# Substitutions in a minibinder against UPF0102 protein DRJ61_00165

The target is UPF0102 protein DRJ61_00165 from Acidobacteriota.

Target sequence: MKRRSFGRFGEWAALLWLLIRGYRLRHRNWRGPSGELDLVMSRRGEIVFVEVKARSSGDFGGALGAVNRSKQAALARTASAYLSRFTLWDRPCRFDVIAIERTGRGPGFRVTHQTNAFQPDLGRRM

Starting binder sequence: MPKFKPTKEEIQKAVDYAKEVIKEFRPKEVEEVIFYLPLNEDNRILVHIKMIPLNPEDGKEYTVNLTFPDHNSGQLHTKKVEVEVD

Predicted structure:
């Protein structure tokens, strides 16, 4: 039996959610030296790094799972590389989390979007 | 890529799904779901469905906003439909 990744569908669902809210896509699955950024978006001059989490259904009003400190650090390093590569250090930026959960019935998903979910140390510009 | 607008049949399938969700859950606040809509045996699309109750206390009348993406261009097509469920 083939396994199917919920995460690929989740990233596309998160993208649609953001596009509807006026975000513009910059990159999907951008790979830097320290890891990968799920979605890099912009809105009103701000660069938004979005981590997409997929969860099994169980709580329709559920809280977003925390991104642990190790993952936050990896995301910060990768985001710093992105900002340097595209000359964006003078832009405001933030890190968001989007959780995608199955509704428990049928093929529908609920989306929870936490803006500014964590504020890692980006380190020095280079 | 060629598909920019959903067909009338695709819109109706999305409306029918929204009605089934409403019958099951009777949301009392604005609810949004992303739905993997089958178009035919081999193709499916993502549809954003926003369900807005008109009278939250009775759970029967909703405005349903359907948004269909064009994956290549990022353009969005939105259709509003008012629905009533028993």
């Amino acid at each position: 039996m083939k396994r199917r990744s919920f995460g690929r569908f989740g990233e596309w669902a998160a993208l649609l959610w953001l596009l509807i809210r006026g975000y513009r896509l910059r990159h999907r699955n951008w790979r830097g030296p320290s890891g990968e950024l799920d979605l890099v978006m912009s809105r009103r001059g701000e660069i938004v790094f979005v981590e997409v989490k997929a969860r099994s259904s169980g709580d329709f009003g559920g809280a977003l799972g925390a991104v642990n400190r190790s993952k936050q650090a990896a995301l910060a390093r990768t985001a710093s590389a992105y900002l340097s590569r595209f000359t964006l250090w003078d832009r405001p930026c933030r890190f968001d989390v989007i959780a995608i959960e199955r509704t428990g019935r049928g093929p529908g998903f609920r989306v929870t979007h936490q803006t500014n979910a964590f504020q890692p140390d980006l380190g020095r510009r280079m | 890529m060629p598909k920019f607008k959903p067909t009338k049949e695709e819109i109706q399938k999305a409306v029918d799904y929204a009605k089934e969700v409403i019958k099951e859950f009777r949301p009392k606040e604005v609810e949004e779901v992303i739905f993997y809509l089958p178009l035919n045996e081999d193709n499916r699309i993502l549809v954003h469905i926003k369900m807005i109750p008109l009278n939250p206390e009775d759970g029967k009348e909703y405005t349903v906003n359907l948004t269909f993406p064009d994956h290549n261009s990022g353009q969005l097509h939105t259709k509003k439909v008012e629905v009533e469920v028993d």

None of these binders has been made or assayed, so every structure and binding effect is a prediction.

## 1. P69→D

P69, on the binder's third strand, rests against target helix residue L16. With aspartate in its place, predicted binding is essentially unchanged, and the starting design remains the baseline. D69 still touches target L16, while binder L76 loses target I20. Proline apparently supplies little here that aspartate cannot.

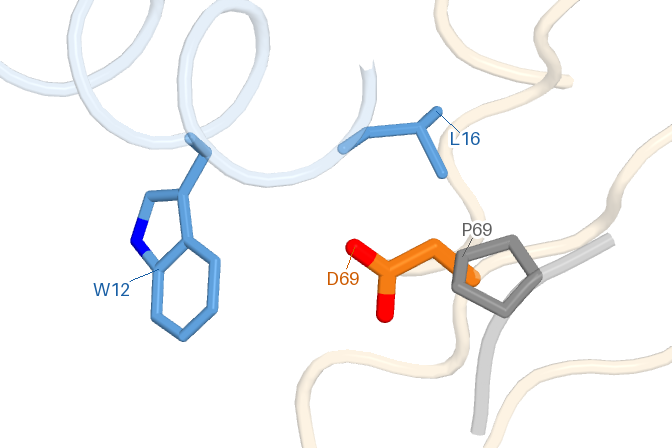
P69→D beside target W12 and L16, with the old side chain in gray, the new one in orange and target residues in blue. Throughout, dashed lines are the polar contacts of just the one model drawn; the discussion ignores those that don't recur across predictions.

## 2. L76→K

Lysine replaces L76, a fourth-strand residue that contacts target L19 and I20. Predicted affinity falls, and the substitution is dropped. The variant cannot be placed reliably on the target, so its contacts are unknown. A charge is probably a poor match for these aliphatic side chains.

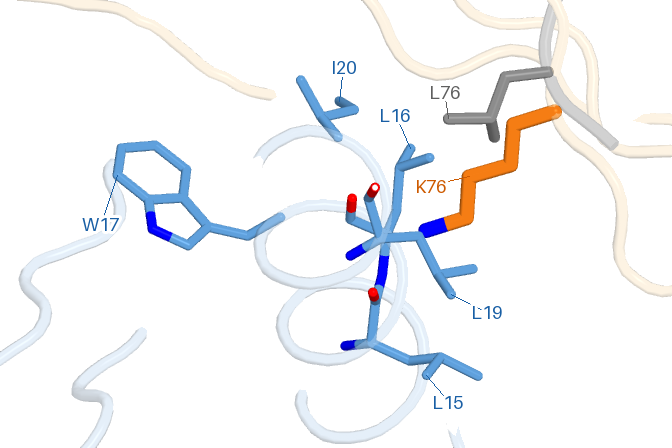
L76→K laid onto the baseline pose, with target L15, L16, W17, L19 and I20.

## 3. P69→F

Binder P69, whose only partner is target L16, now becomes phenylalanine. Predicted binding is greatly improved, and this variant becomes the baseline. F69 lies against target W12, L15, L16 and L19, although binder L76 gives up target L19 and I20. The large nonpolar ring likely buries a hydrophobic stretch of helix that neither proline nor aspartate can cover.

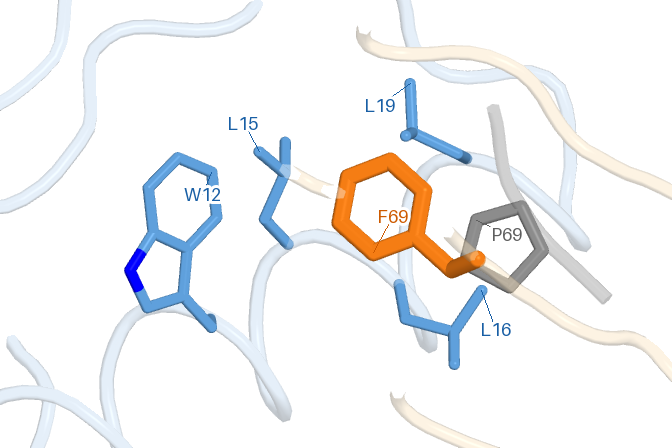
P69→F with target W12, L15, L16 and L19.

## 4. I34→L

On the binder's first strand, I34 touches target A13, W17 and V111 and forms a backbone-to-backbone hydrogen bond with target F109. Leucine leaves predicted affinity about level, so the baseline stands. L34 keeps the hydrogen bond and target A13, and trades W17 and V111 for L16. The two isomers seem to fill this space comparably.

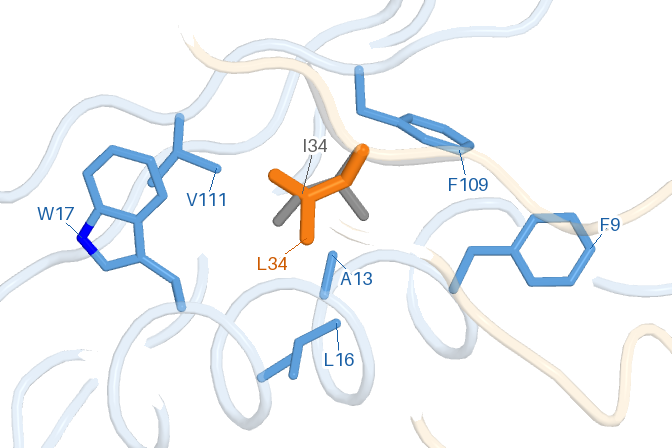
I34→L among target F9, A13, L16, W17, F109 and V111.

## 5. H71→L

Binder loop residue H71, which leans on target W12, is changed to leucine. The variant is predicted to bind better, and L71 joins F69 in the baseline. Target W12 is still its partner, while binder F35 loses contact with target P107. Leucine may suit the tryptophan surface because it packs there without burying polar atoms.

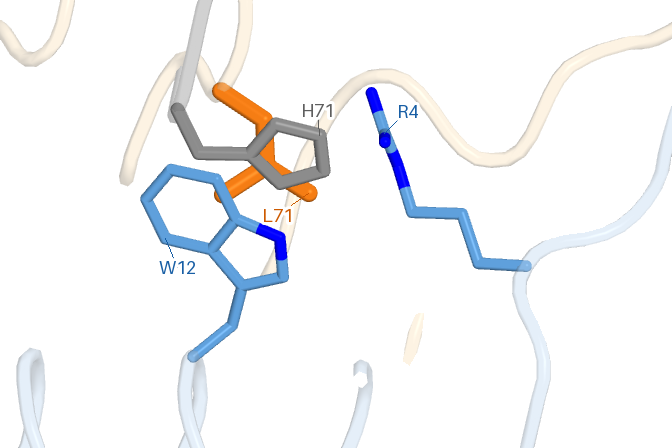
H71→L near target R4 and W12.

## 6. R44→P

Proline replaces R44, a binder loop residue with no consistent target contact. Predicted binding is effectively unchanged, and the baseline keeps arginine. P44 finds no lasting partner either, though binder I34 picks up target L16. The loop appears to tolerate both a stiffer backbone and the loss of a charge.

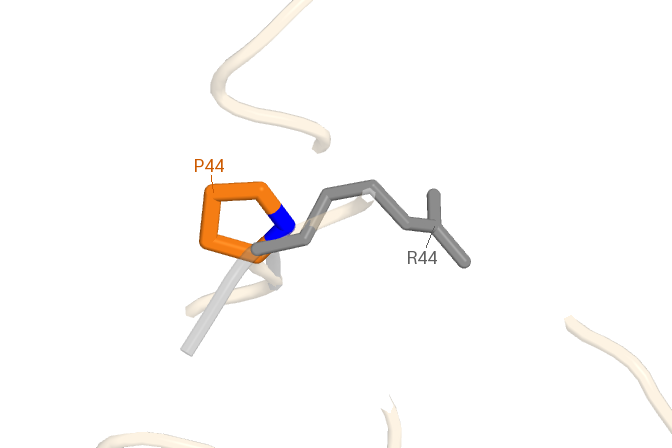
R44→P, with no target residue near enough to draw.

## 7. H48→F

H48, on the binder's second strand, sits against target L16 and I20. With phenylalanine there, predicted affinity falls sharply, so histidine stays. F48 retains both partners and adds target W17, which leaves the loss unexplained by contacts alone. The larger ring may fit awkwardly, or histidine's polar atoms may matter here.

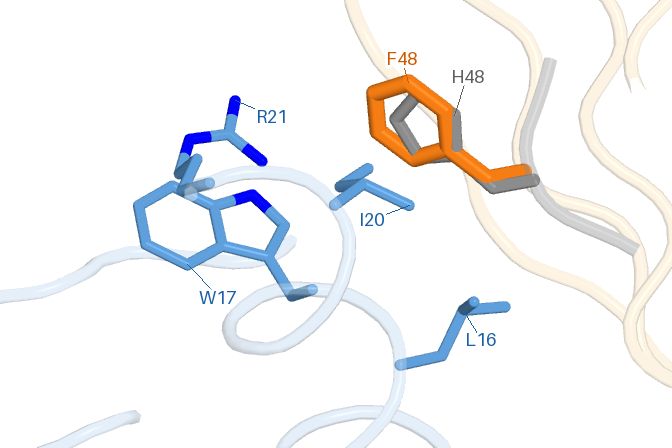
H48→F with target L16, W17, I20 and R21.

## 8. E31→D

Binder E31, on the first strand, forms a salt bridge with target R110. Shortening it to aspartate makes little difference to predicted binding, and the baseline is retained. D31 has no persistent contact, while binder F25 now touches target T103. The bridge may be worth little, as is common for solvent-exposed ion pairs, or the added contact may offset its loss.

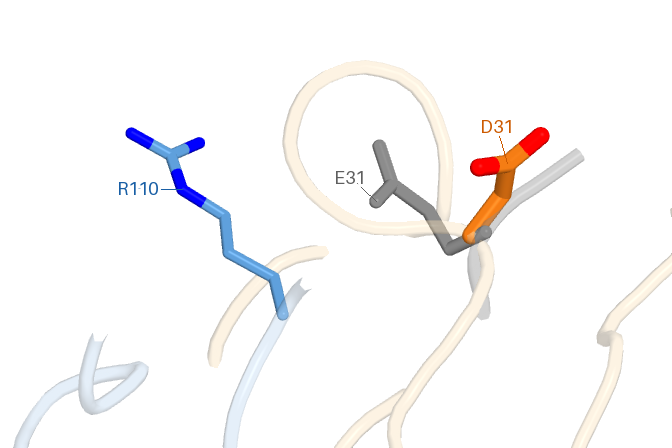
E31→D and target R110.

## 9. Y17→G

Glycine replaces Y17, a residue of the binder's first helix that lies against target P107 and hydrogen-bonds to the backbone of target G108. This variant is predicted to bind worse and is set aside. The binder adopts a different pose, in which G17 only grazes target L16 and L19. The tyrosine probably helps orient the binder by holding the target loop.

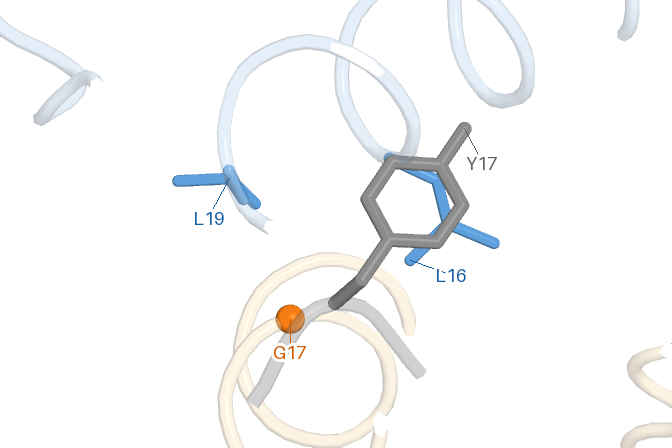
Y17→G with the baseline binder laid onto the new pose, near target L16 and L19.

## 10. E32→K

E32, on the binder's first strand, contacts target W17 and forms a salt bridge with target R21. When lysine reverses its charge, predicted binding is greatly reduced, and glutamate is kept. K32 puts a positive charge close to target R21, and binder I34 loses target V111. Exchanging attraction for repulsion is the likely cause.

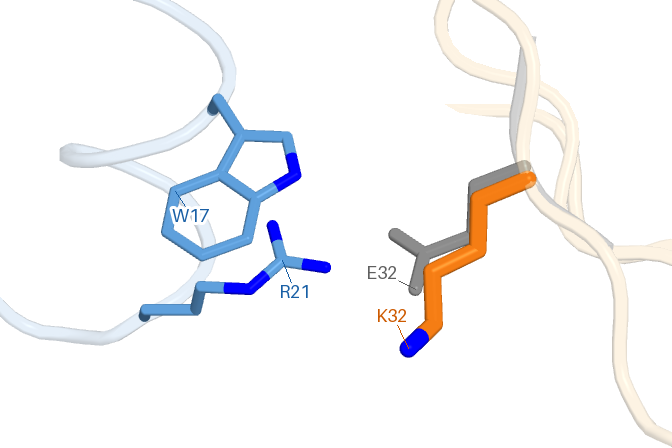
E32→K beside target W17 and R21.

## 11. V33→W

Tryptophan takes the place of V33, a first-strand residue touching target G108. Predicted affinity holds roughly steady, and the substitution is not carried forward. W33 reaches target T103 as well as G108, and target R105 gains a salt bridge with binder E24 and a contact with binder F25. Extra contacts along this target loop seem to bring little net benefit.

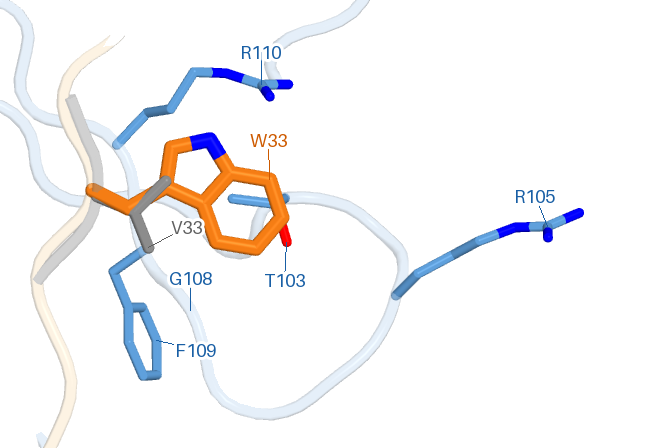
V33→W with target T103, R105, G108, F109 and R110.

## 12. F69→H

Binder F69, which covers target W12, L15, L16 and L19, becomes histidine. The variant is predicted to bind far worse, so F69 remains. H69 keeps target W12, L15 and L16 but misses L19. Elsewhere, binder F25 gains target R105 and binder I34 loses target V111. Together with proline and aspartate, this suggests that the site needs both size and hydrophobicity, and that a smaller, polar ring falls short.

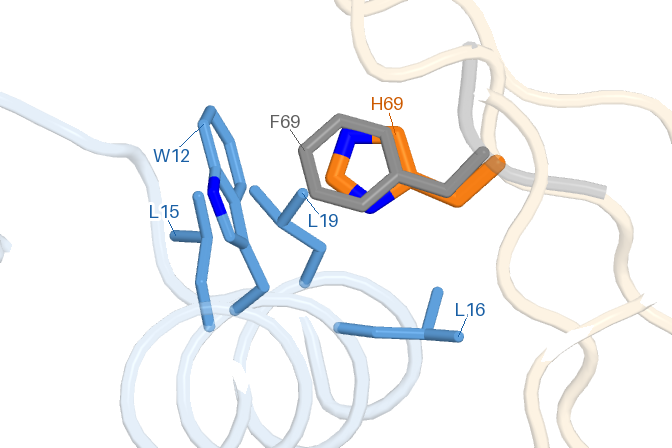
F69→H against target W12, L15, L16 and L19.

## 13. L46→W

L46, on the binder's second strand, nestles among target F9, W12, A13 and L16. Substituting tryptophan reduces predicted binding, and the baseline keeps leucine. W46 still meets target F9, W12 and A13 but no longer L16. The rigid indole is probably too bulky to settle into the same space.

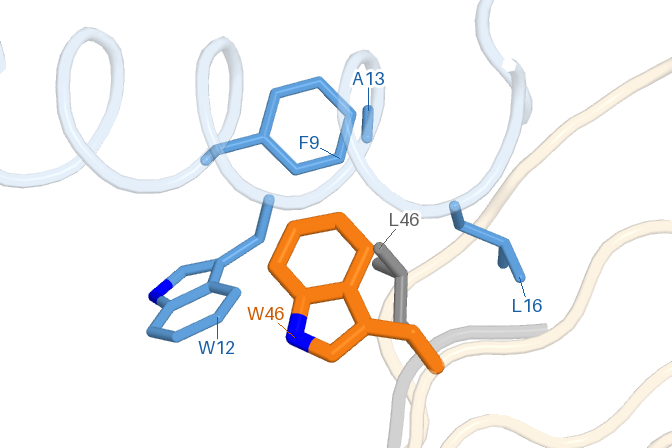
L46→W among target F9, W12, A13 and L16.

## 14. E41→R

Binder loop residue E41, which lacks a regular partner on the target, is switched to arginine. Predicted binding is about the same, and the baseline does not change. R41 makes no sustained contact either, so the sign of the charge here likely matters little.

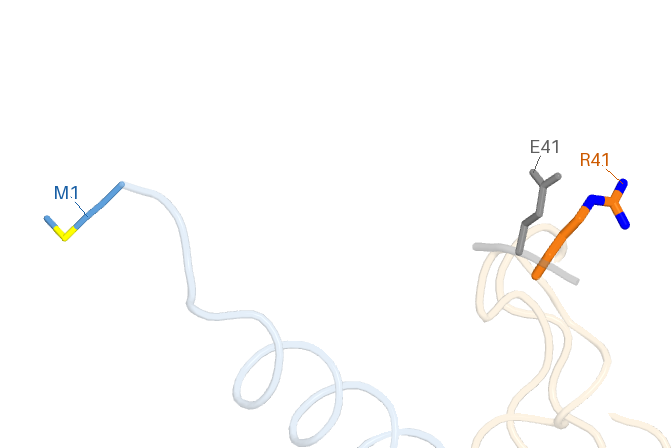
E41→R with target M1.

## 15. L46→K

Lysine replaces binder L46 in its site among target F9, W12, A13 and L16. Predicted affinity drops steeply, and the variant is discarded. No dependable bound arrangement emerges from which to read contacts. Burying a charge in this nonpolar site is presumably costly, and with the tryptophan result it points to a need for a medium-sized hydrophobic residue.

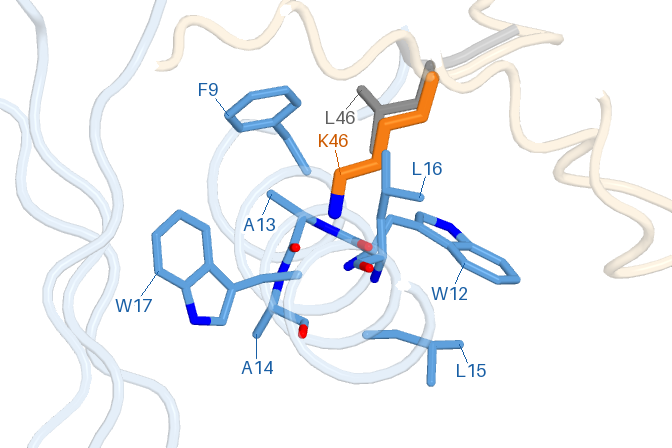
L46→K laid onto the baseline pose, with target F9 and W12 through W17.

## 16. L71→F

Binder L71, in contact with target W12, is changed to phenylalanine. Predicted binding is reduced, so leucine stays. F71 still touches target W12, but binder I34 loses target V111 and binder L46 loses target A13 and L16. The larger ring may disturb the neighboring packing. Since histidine also trails leucine, an aliphatic side chain seems to fit better than a flat ring.

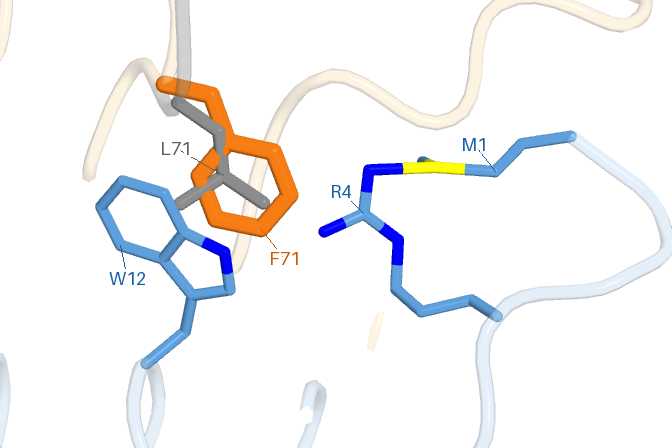
L71→F near target M1, R4 and W12.

## The final design and what the target favors

The best design of the series carries P69→F and H71→L and is predicted to bind far better than the starting binder, with a confidently modelled interface.

Final binder sequence: MPKFKPTKEEIQKAVDYAKEVIKEFRPKEVEEVIFYLPLNEDNRILVHIKMIPLNPEDGKEYTVNLTFFDLNSGQLHTKKVEVEVD

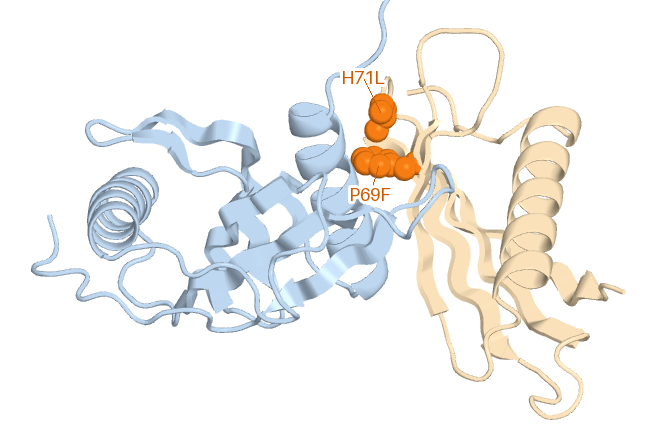
The final complex, with the target in pale blue, the binder in pale orange and the side chains from P69→F and H71→L as orange spheres.

The predictions favor well-fitted nonpolar cover for the target helix from F9 to I20. On the binder, that means a large hydrophobic ring at position 69, leucine at 46 and 71, and isoleucine or leucine at 34, whose backbone pairs with target F109. Histidine is strongly preferred to phenylalanine at 48, so added hydrophobicity does not help everywhere.

Around this core, the predictions favor an acidic residue at binder position 32, facing target R21, and tyrosine at 17, against target P107 and G108. The substitutions tried at binder positions 31, 33, 41 and 44 have little predicted effect, even where contacts are gained or lost. The binder changes to avoid are lysine at 32 or 46, a small or polar residue at 69, bulkier aromatics at 46, 48 or 71, and removal of the Y17 side chain. Lysine at 76 is also disfavored, though it is examined only with proline at 69.